Scientist: How does a small helical binder grip a surface that mixes greasy side chains with exposed acidic ones? That is the problem at this site on a DUF1579 domain-containing protein from unclassified Acidobacteriota, whose sequence here may be just one domain.

The target is: MFSVQSLVILAIFWGQFPASGAAEARAHSWFGTWKLNPAKSTANPDSQVKRTTVKIEPWGEGLKVVYDMVGVRGGVTHMEWTGKFDGMDYPVQGVDFVLTHAYRRTGDRSYEITVKVDGSLAATASVVISPDGRTLTSVTTERNPQGRTLQTTSVYEKQ

The starting 63-residue minibinder is: MSEEERRAREVYREARELVRRLRRIPALSTWAKANVAYAFLRKRGVDPSWDEVAEWVARVLRE

A model of the two together, with the target as the first chain:
């Protein structure tokens, strides 16, 4: 008959195998498929896009982000981004102009995206995943040459 | 028409095509698209006012 101390030691040993970096990366709350919820987002009467789906998945030491958008006239736009959380610019594929994103972690459930077009800053987005992992909220900040800012909120639901 | 005017017209034509392509980026507002067009024009030697670019971009986006 094993003593209670033997069972406790075995449980401690199992608990001392830390979740691997791969397991923690797999558990990151932003991975998944996210659908834009317009009712919870900043209204945009100028929007040419009816639906947006964003898929975020692990890719080597970084991530792959796939955008699928359906226009108000039925057109489909597909974009892909592959890069790392290192603050460096990586190209967005699927468009016929120079578009880059740079990703930087800001917390356990948060990160920032810097968006550049033609090498010029277009916007920054602060992304936060809800504690239950079901909602992705992106606050985009844009600055005009006069120094004024505009913020818009996009809320995505995990599919 | 001067050579400088011809070049400016060509840069504006290129900027217009960029603005039309930016329609596919839903996370960027009309402001951001105007900011990008403004920067695009200035990098290529055109010196417009911000208000002129913002109004012009709004028109292009409605086409």
């Amino acid at each position: 008959m094993f003593s209670v101390q033997s069972l406790v030691i075995l449980a401690i040993f199992w608990g001392q195998f830390p979740a691997s970096g791969a397991a923690e990366a797999r558990a990151h709350s932003w991975f998944g498929t996210w659908k834009l919820n317009p009712a919870k987002s900043t209204a945009n009467p100028d929007s040419q896009v009816k639906r947006t789906t964003v898929k975020i998945e692990p890719w080597g030491e970084g991530l792959k982000v796939v955008y699928d958008m359906v226009g108000v006239r039925g057109g489909v736009t597909h974009m892909e981004w592959t890069g790392k959380f290192d603050g460096m610019d990586y190209p967005v594929q699927g468009v016929d102009f120079v578009l880059t994103h740079a990703y930087r972690r800001t917390g356990d459930r948060s990160y920032e995206i810097t968006v550049k077009v033609d090498g010029s800053l277009a916007a920054t987005a602060s992304v936060v995943i809800s504690p239950d992992g079901r909602t992705l909220t992106s606050v985009t900040t844009e600055r005009n040459p006069q120094g004024r800012t505009l913020q818009t909120t996009s809320v995505y639901e995990k599919q | 028409m001067s050579e400088e005017e011809r070049r400016a017209r060509e840069v504006y034509r290129e900027a217009r095509e960029l603005v039309r392509r930016l329609r596919r980026i839903p996370a960027l507002s009309t402001w951001a698209k105007a900011n990008v067009a403004y920067a695009f024009l200035r990098k290529r030697g055109v010196d417009p006012s911000w208000d002129e670019v913002a109004e012009w971009v709004a028109r292009v986006l409605r086409e």

Colleague: All structures and effects here come from computer prediction, not measurement. Each candidate is compared with the parent sequence, the best design so far. Edited residues are the binder's, and the partners they touch are the target's.

Scientist: What does Arg23→Ser do? That first-helix arginine has no steady partner.

Colleague: The candidate ranks far lower. Serine only brushes Gln48, and the binder's Phe40 and Lys43 lose their packing and salt bridge with Asp118. The contacts don't explain this distant effect.

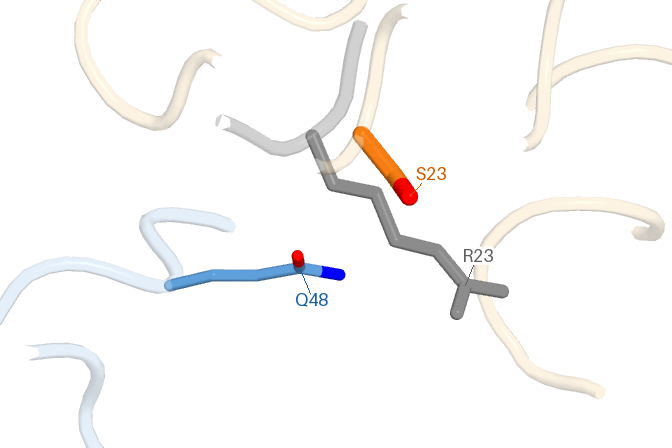
Arg23→Ser near Gln48, with the old side chain gray, the new one orange and target residues blue. Here and below, any dashes link polar atoms that lie close in one sampled model; a bond that most other predictions lack is treated as absent in the text.

Scientist: Take Arg24→Ala, Phe40→Tyr and Lys43→Glu. Loop residue Arg24 touches Thr77, Val95 and the Gly94 backbone. On the second helix, Phe40 and Lys43 meet Asp118, and Lys43 also bonds to Ser120.

Colleague: Together they are predicted to be very damaging. Alanine grazes Met69, tyrosine has no steady partner, and glutamate hardly reaches Ser120. Charge repulsion from Asp118 may contribute.

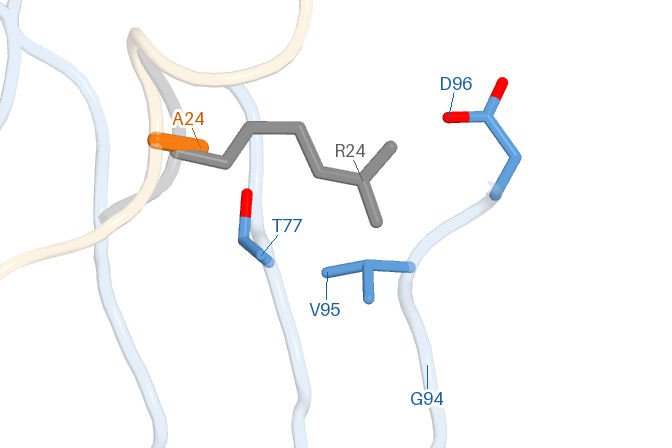
Arg24→Ala beside target Thr77, Gly94, Val95 and Asp96.

Scientist: And Leu22→Phe, Ala27→Leu and Leu28→Phe? Leu22, on the first helix, contacts Phe97 and Val117. In the loop, Ala27 skims Thr140 and Glu142, while Leu28 rests on Ala122.

Colleague: This scores far below the parent sequence. Phe22 keeps the same partners, Leu27 brushes Tyr67, and Phe28 adds Val115 and Val117. But the salt bridge from the binder's Lys43 to Asp118 goes, so the added bulk may disturb the fit.

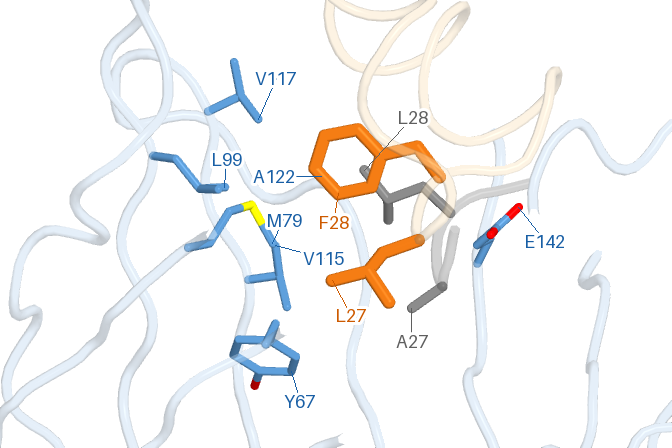
Leu28→Phe and Ala27→Leu among target residues including Tyr67, Val115, Val117 and Ala122.

Scientist: What about Arg20→Glu, Ala32→Gly and Leu41→Ile? Only Ala32, on the second helix, has a steady partner, Glu142.

Colleague: The candidate is predicted to bind worse. Glycine scarcely meets Glu142, the pose shifts, and the first helix loses contacts with Phe97 and Val117. No single edit can be blamed.

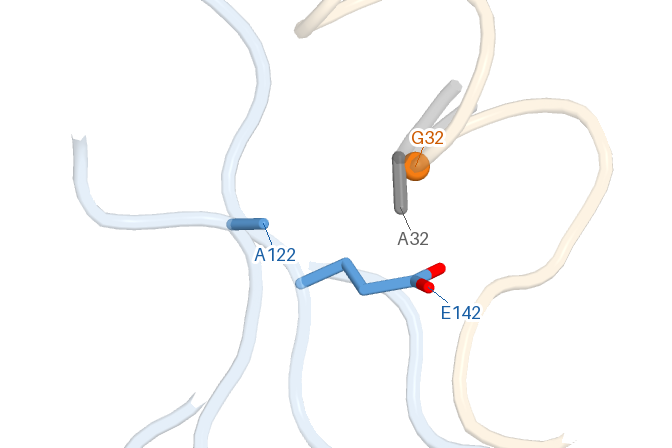
Ala32→Gly beside target Ala122 and Glu142.

Scientist: Suppose Phe40→Tyr comes alone, changing the ring that lies against Asp118.

Colleague: That is expected to reduce affinity sharply. Tyrosine makes no steady contact, and the binder's Leu18 leaves Phe97. Perhaps the added hydroxyl doesn't fit here.

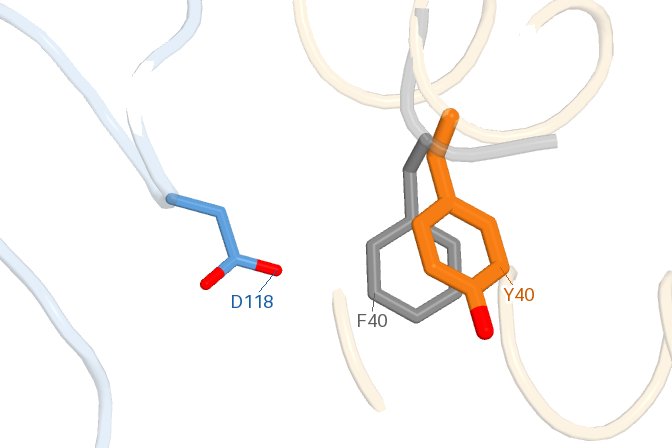
Phe40→Tyr next to target Asp118.

Scientist: In the loop, Ile25 sits against Met79 and Phe97. How does Ile25→Arg fare?

Colleague: It ranks much lower. Arginine keeps Phe97 but loses Met79, and its charge probably suits this greasy patch poorly.

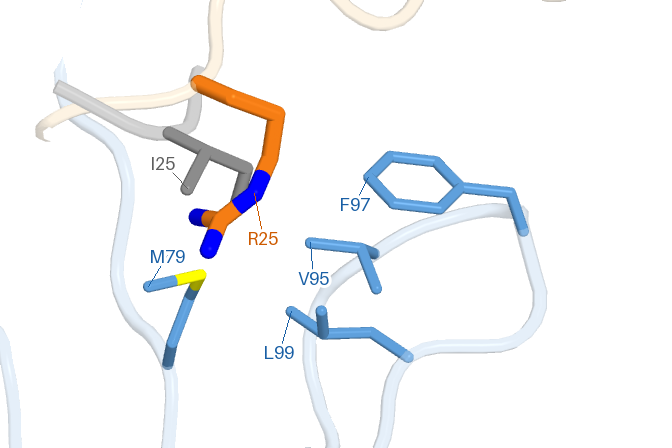
Ile25→Arg amid target Met79, Val95, Phe97 and Leu99.

Scientist: Arg44, on the second helix, forms a salt bridge with Asp118. What happens with Arg44→Met?

Colleague: The candidate scores far below the parent sequence, and its placement on the target becomes uncertain. Methionine cannot pair with a carboxylate, so a charged anchor has probably been lost.

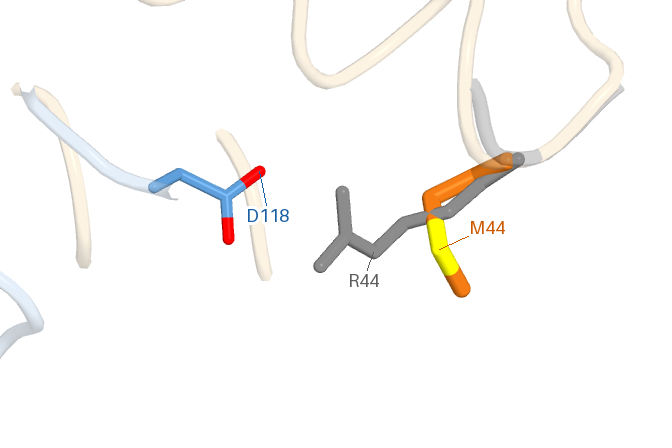
Arg44→Met near target Asp118, with the variant laid onto the earlier pose.

Scientist: Consider Ile25→Leu, Arg44→Tyr and Leu61→Ser. Ile25 touches Met79 and Phe97, Arg44 pairs with Asp118, and third-helix Leu61 has no steady partner.

Colleague: Predicted binding is much worse. Leu25 keeps both partners and adds Leu99, but Tyr44 and Ser61 engage nothing steadily. The missing salt bridge is again a suspect.

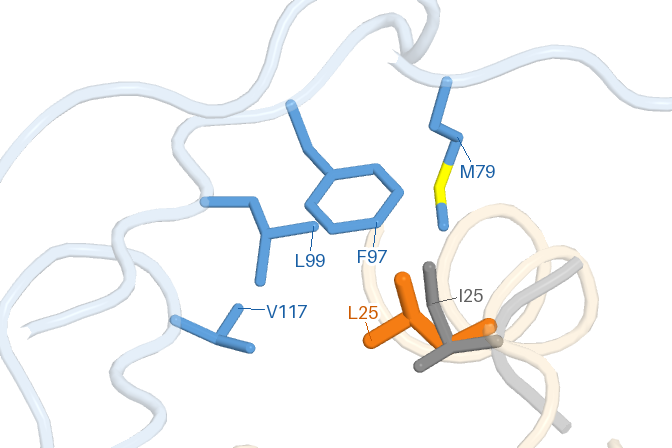
Ile25→Leu with target Met79, Phe97, Leu99 and Val117.

Scientist: How about Arg21→Phe, Ala32→Val and Arg44→Gln? First-helix Arg21 bonds to Asp96 and leans on Phe97, Ala32 meets Glu142, and Arg44 pairs with Asp118.

Colleague: The set is predicted to be severely damaging. Val32 retains Glu142, but Phe21 only grazes Gly94 and Val95, Gln44 has no steady partner, and the pose moves. Losing salt bridges to both aspartates could explain it.

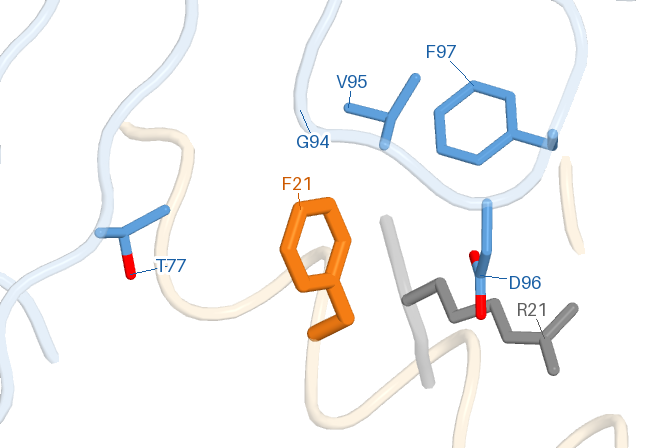
Arg21→Phe near target Gly94, Val95, Asp96 and Phe97.

Scientist: Leu28 rests on Ala122. What does Leu28→Met do?

Colleague: It ranks far lower. Methionine merely brushes Phe97, and the first helix loses contacts with Phe97 and Val117. Being hydrophobic is apparently not enough; shape may matter too.

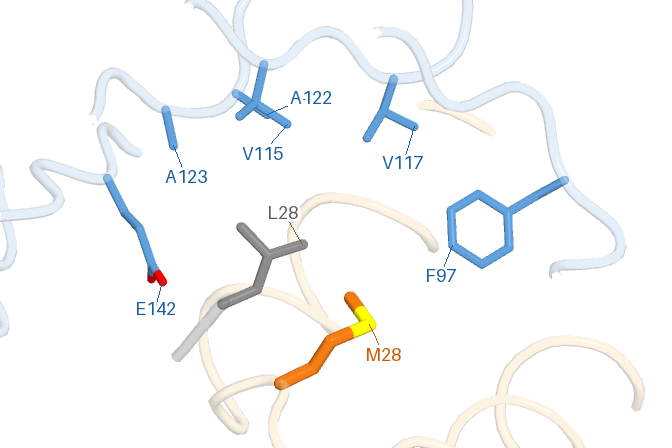
Leu28→Met near target Phe97, Val117 and Ala122.

Scientist: And Leu28→Glu, at that same contact with Ala122?

Colleague: A large reduction in affinity is expected. Glutamate leaves Ala122 and barely reaches the target's Asn44. It probably avoids nonpolar surroundings that also lie near the acidic Glu142.

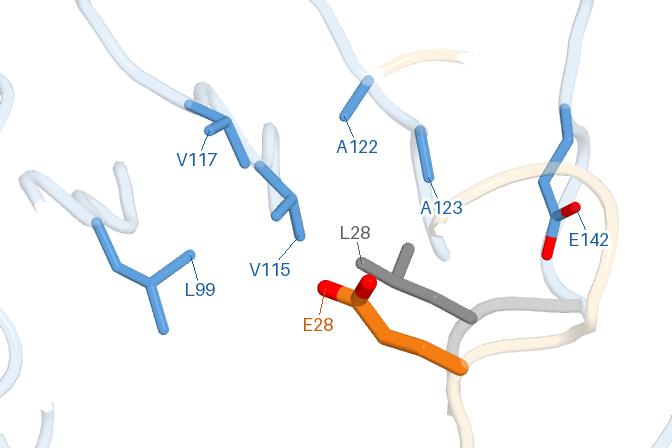
Leu28→Glu near target Val115, Val117, Ala122 and Glu142.

Scientist: Take Arg23→Glu, Pro26→Gln and Thr30→Val. Arg23 has no steady partner, loop residue Pro26 contacts Val49 and Met69, and second-helix Thr30 hydrogen-bonds to Asp46.

Colleague: These are predicted to be tolerated, ranking about level, so the parent sequence stays. Glu23 settles against Gln48, Gln26 skims the patch around Met79 and Leu99, and Val30 loses the hydrogen bond. Gains and losses may cancel.

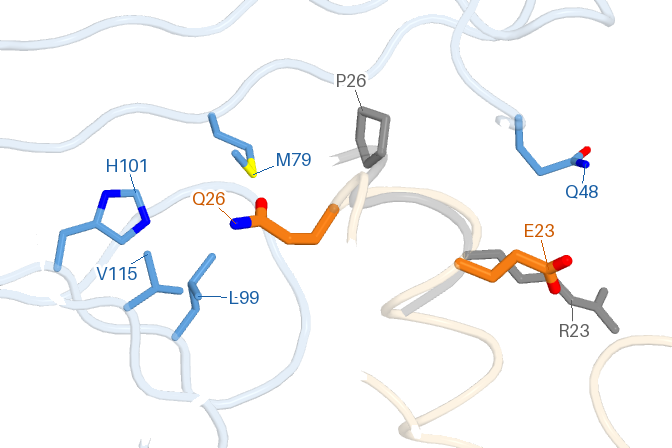
Pro26→Gln and Arg23→Glu near target Gln48, Met79 and Leu99, with the old binder laid onto the new pose.

Scientist: What of Pro26→Tyr, Ala32→Ser and Trp50→Tyr? Pro26 touches Val49 and Met69, Ala32 touches Glu142, and third-helix Trp50 covers Asn144, Pro145 and Gln146.

Colleague: The candidate scores below the parent sequence. Ser32 gains hydrogen bonds to Ala122 and Glu142, but Tyr26 trades Met69 for Gln48, and Tyr50 loses Gln146. The new bonds may not repay the altered packing.

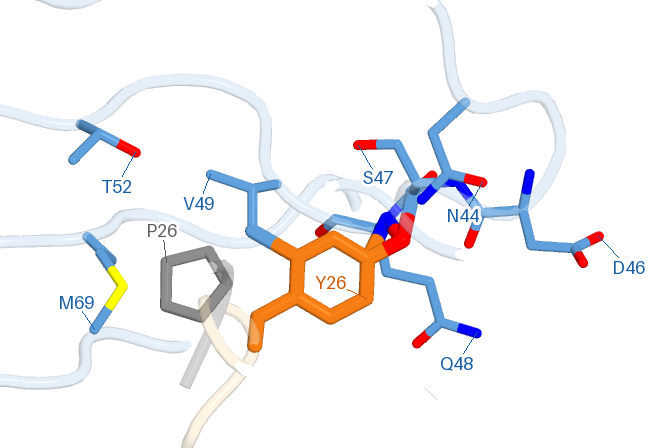
Pro26→Tyr near target Gln48, Val49 and Met69.

Scientist: Ala32 lies against Glu142. How does Ala32→Lys do?

Colleague: It is predicted to bind far worse, with no reliable placement on the target. Despite the complementary charge, there is probably too little room for lysine.

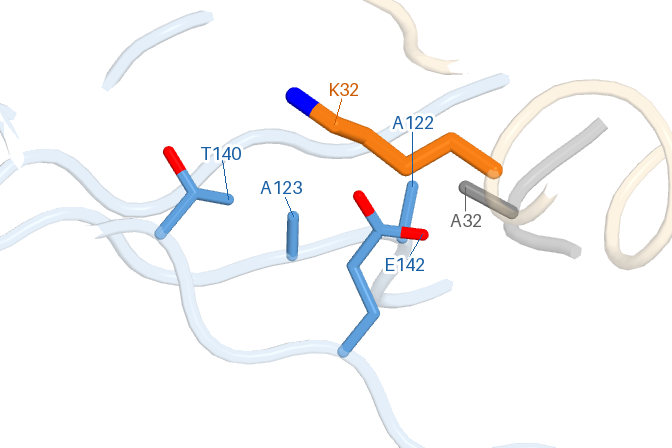
Ala32→Lys beside target Ala122, Ala123, Thr140 and Glu142.

Scientist: What about Leu28→His, changing the side chain on Ala122?

Colleague: That ranks much lower. Histidine only grazes Leu99, and first-helix contacts with Phe97 and Val117 disappear. Leucine's branched, nonpolar shape seems to seat this loop better than any replacement tried.

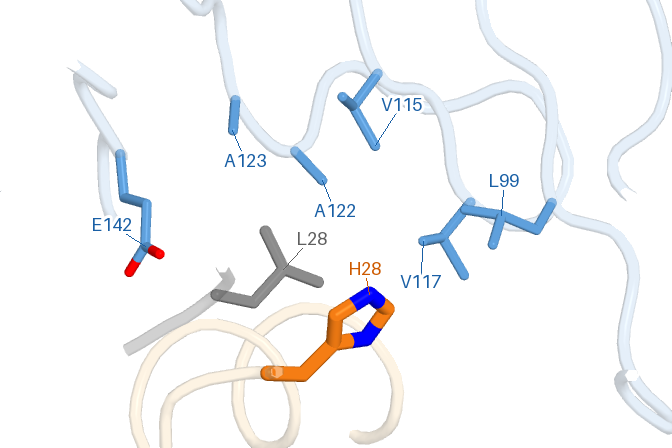
Leu28→His near target Leu99, Val117 and Ala122.

Scientist: And Ile25→Phe, where isoleucine meets Met79 and Phe97?

Colleague: This edit is expected to enhance affinity, and the candidate becomes the parent sequence. The ring keeps both partners and adds Val95 and Leu99. Fuller coverage of the hydrophobic patch seems to outweigh the binder's Arg21 losing its bonds to Asp96.

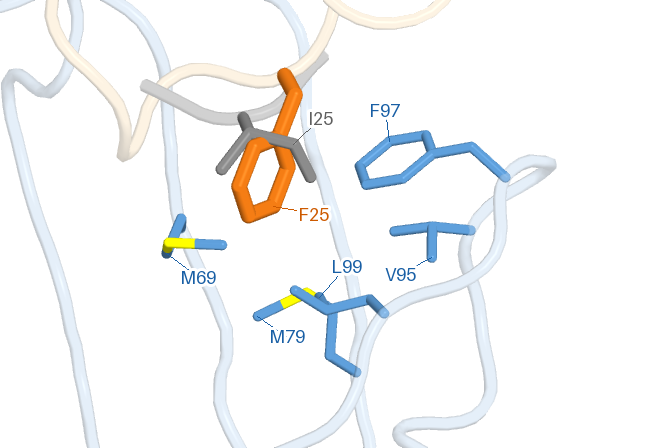
Ile25→Phe among target Met79, Val95, Phe97 and Leu99, with the old binder laid onto the new pose.

Scientist: Ala39, on the second helix, hardly reaches Ser120. What does Ala39→Asn change?

Colleague: The ranking is essentially unchanged, and the edit isn't kept. Asparagine rests against Ser120, but the binder's Lys43 loses its hydrogen bond there and its Val36 leaves Ala122, plausibly an even trade.

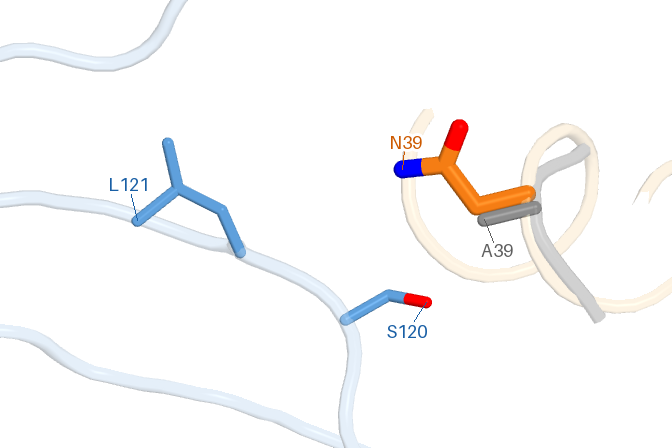
Ala39→Asn beside target Ser120 and Leu121.

Scientist: Consider Trp31→Phe, Ala32→Gly and Tyr38→His, all on the second helix. Trp31 lies on Arg148, Thr149 and Leu150, Ala32 on Glu142, and Tyr38 on Pro145.

Colleague: The combination is predicted to be advantageous and is carried forward. Phe31 keeps those partners and adds Glu142, Arg143 and Asn144, Gly32 barely meets Glu142, and His38 stays on Pro145. The binder's Arg21 also regains the Asp96 backbone. Smaller residues may let the helix nestle closer, but no edit earns the credit alone, and Gly32 appeared in a lower-ranking candidate too.

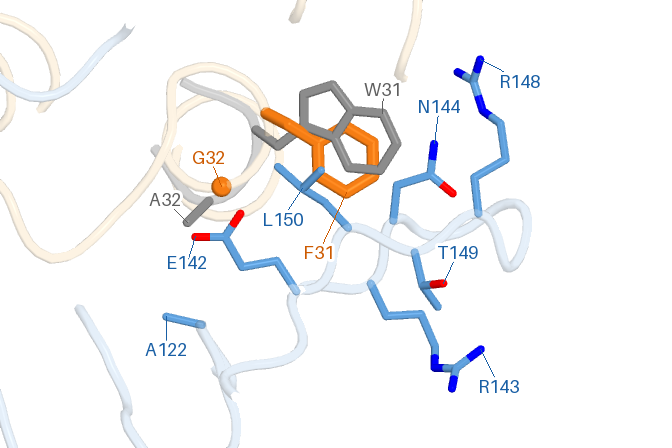
Trp31→Phe and Ala32→Gly beside target Glu142, Arg143, Asn144, Arg148, Thr149 and Leu150.

Scientist: Leu18, on the first helix, contacts Phe97. What about Leu18→Ala?

Colleague: It scores below the parent sequence and is dropped. Alanine has no steady partner, probably being too short to reach Phe97.

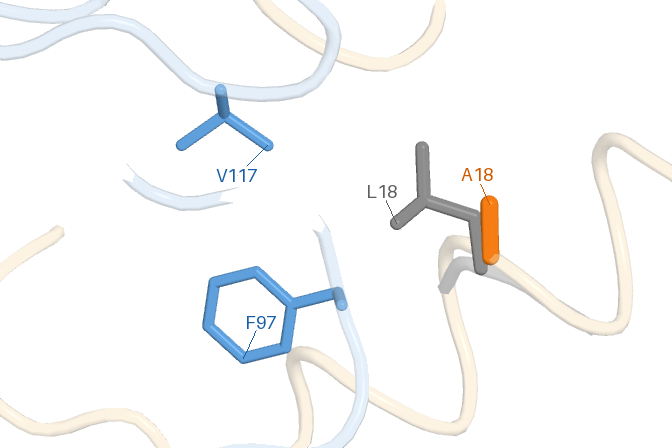
Leu18→Ala near target Phe97 and Val117.

Scientist: Which design comes out best overall?

Colleague: The one carrying Ile25→Phe, Trp31→Phe, Ala32→Gly and Tyr38→His. It ranks far higher than the start, with a confidently predicted interface.

Its sequence is: MSEEERRAREVYREARELVRRLRRFPALSTFGKANVAHAFLRKRGVDPSWDEVAEWVARVLRE

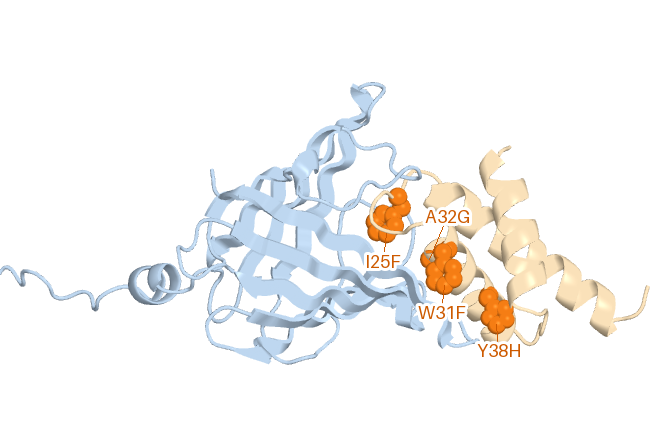
The whole final complex, with the target pale blue, the binder pale orange and side chains that differ from the start as orange spheres.

Scientist: So what does this target want from a binder?

Colleague: The predictions favor hydrophobic side chains of the right shape, flanked by positive charges. On the binder, that means Phe25 over the target's Met79, Phe97 and Leu99, Leu18 and Leu22 against Phe97, and Leu28 on Ala122. Phe31 and Trp50 cover the target's stretch from Glu142 to Leu150, with a small residue at binder position 32. The binder's Phe40, Lys43 and Arg44 gather around the target's Asp118, while its Arg21 reaches Asp96.

The predictions disfavor charge at binder positions 25 and 28, a long side chain at 32, tyrosine at 40, and removing the positive charge at 44. Even a position without steady contacts can matter, as serine at 23 suggests.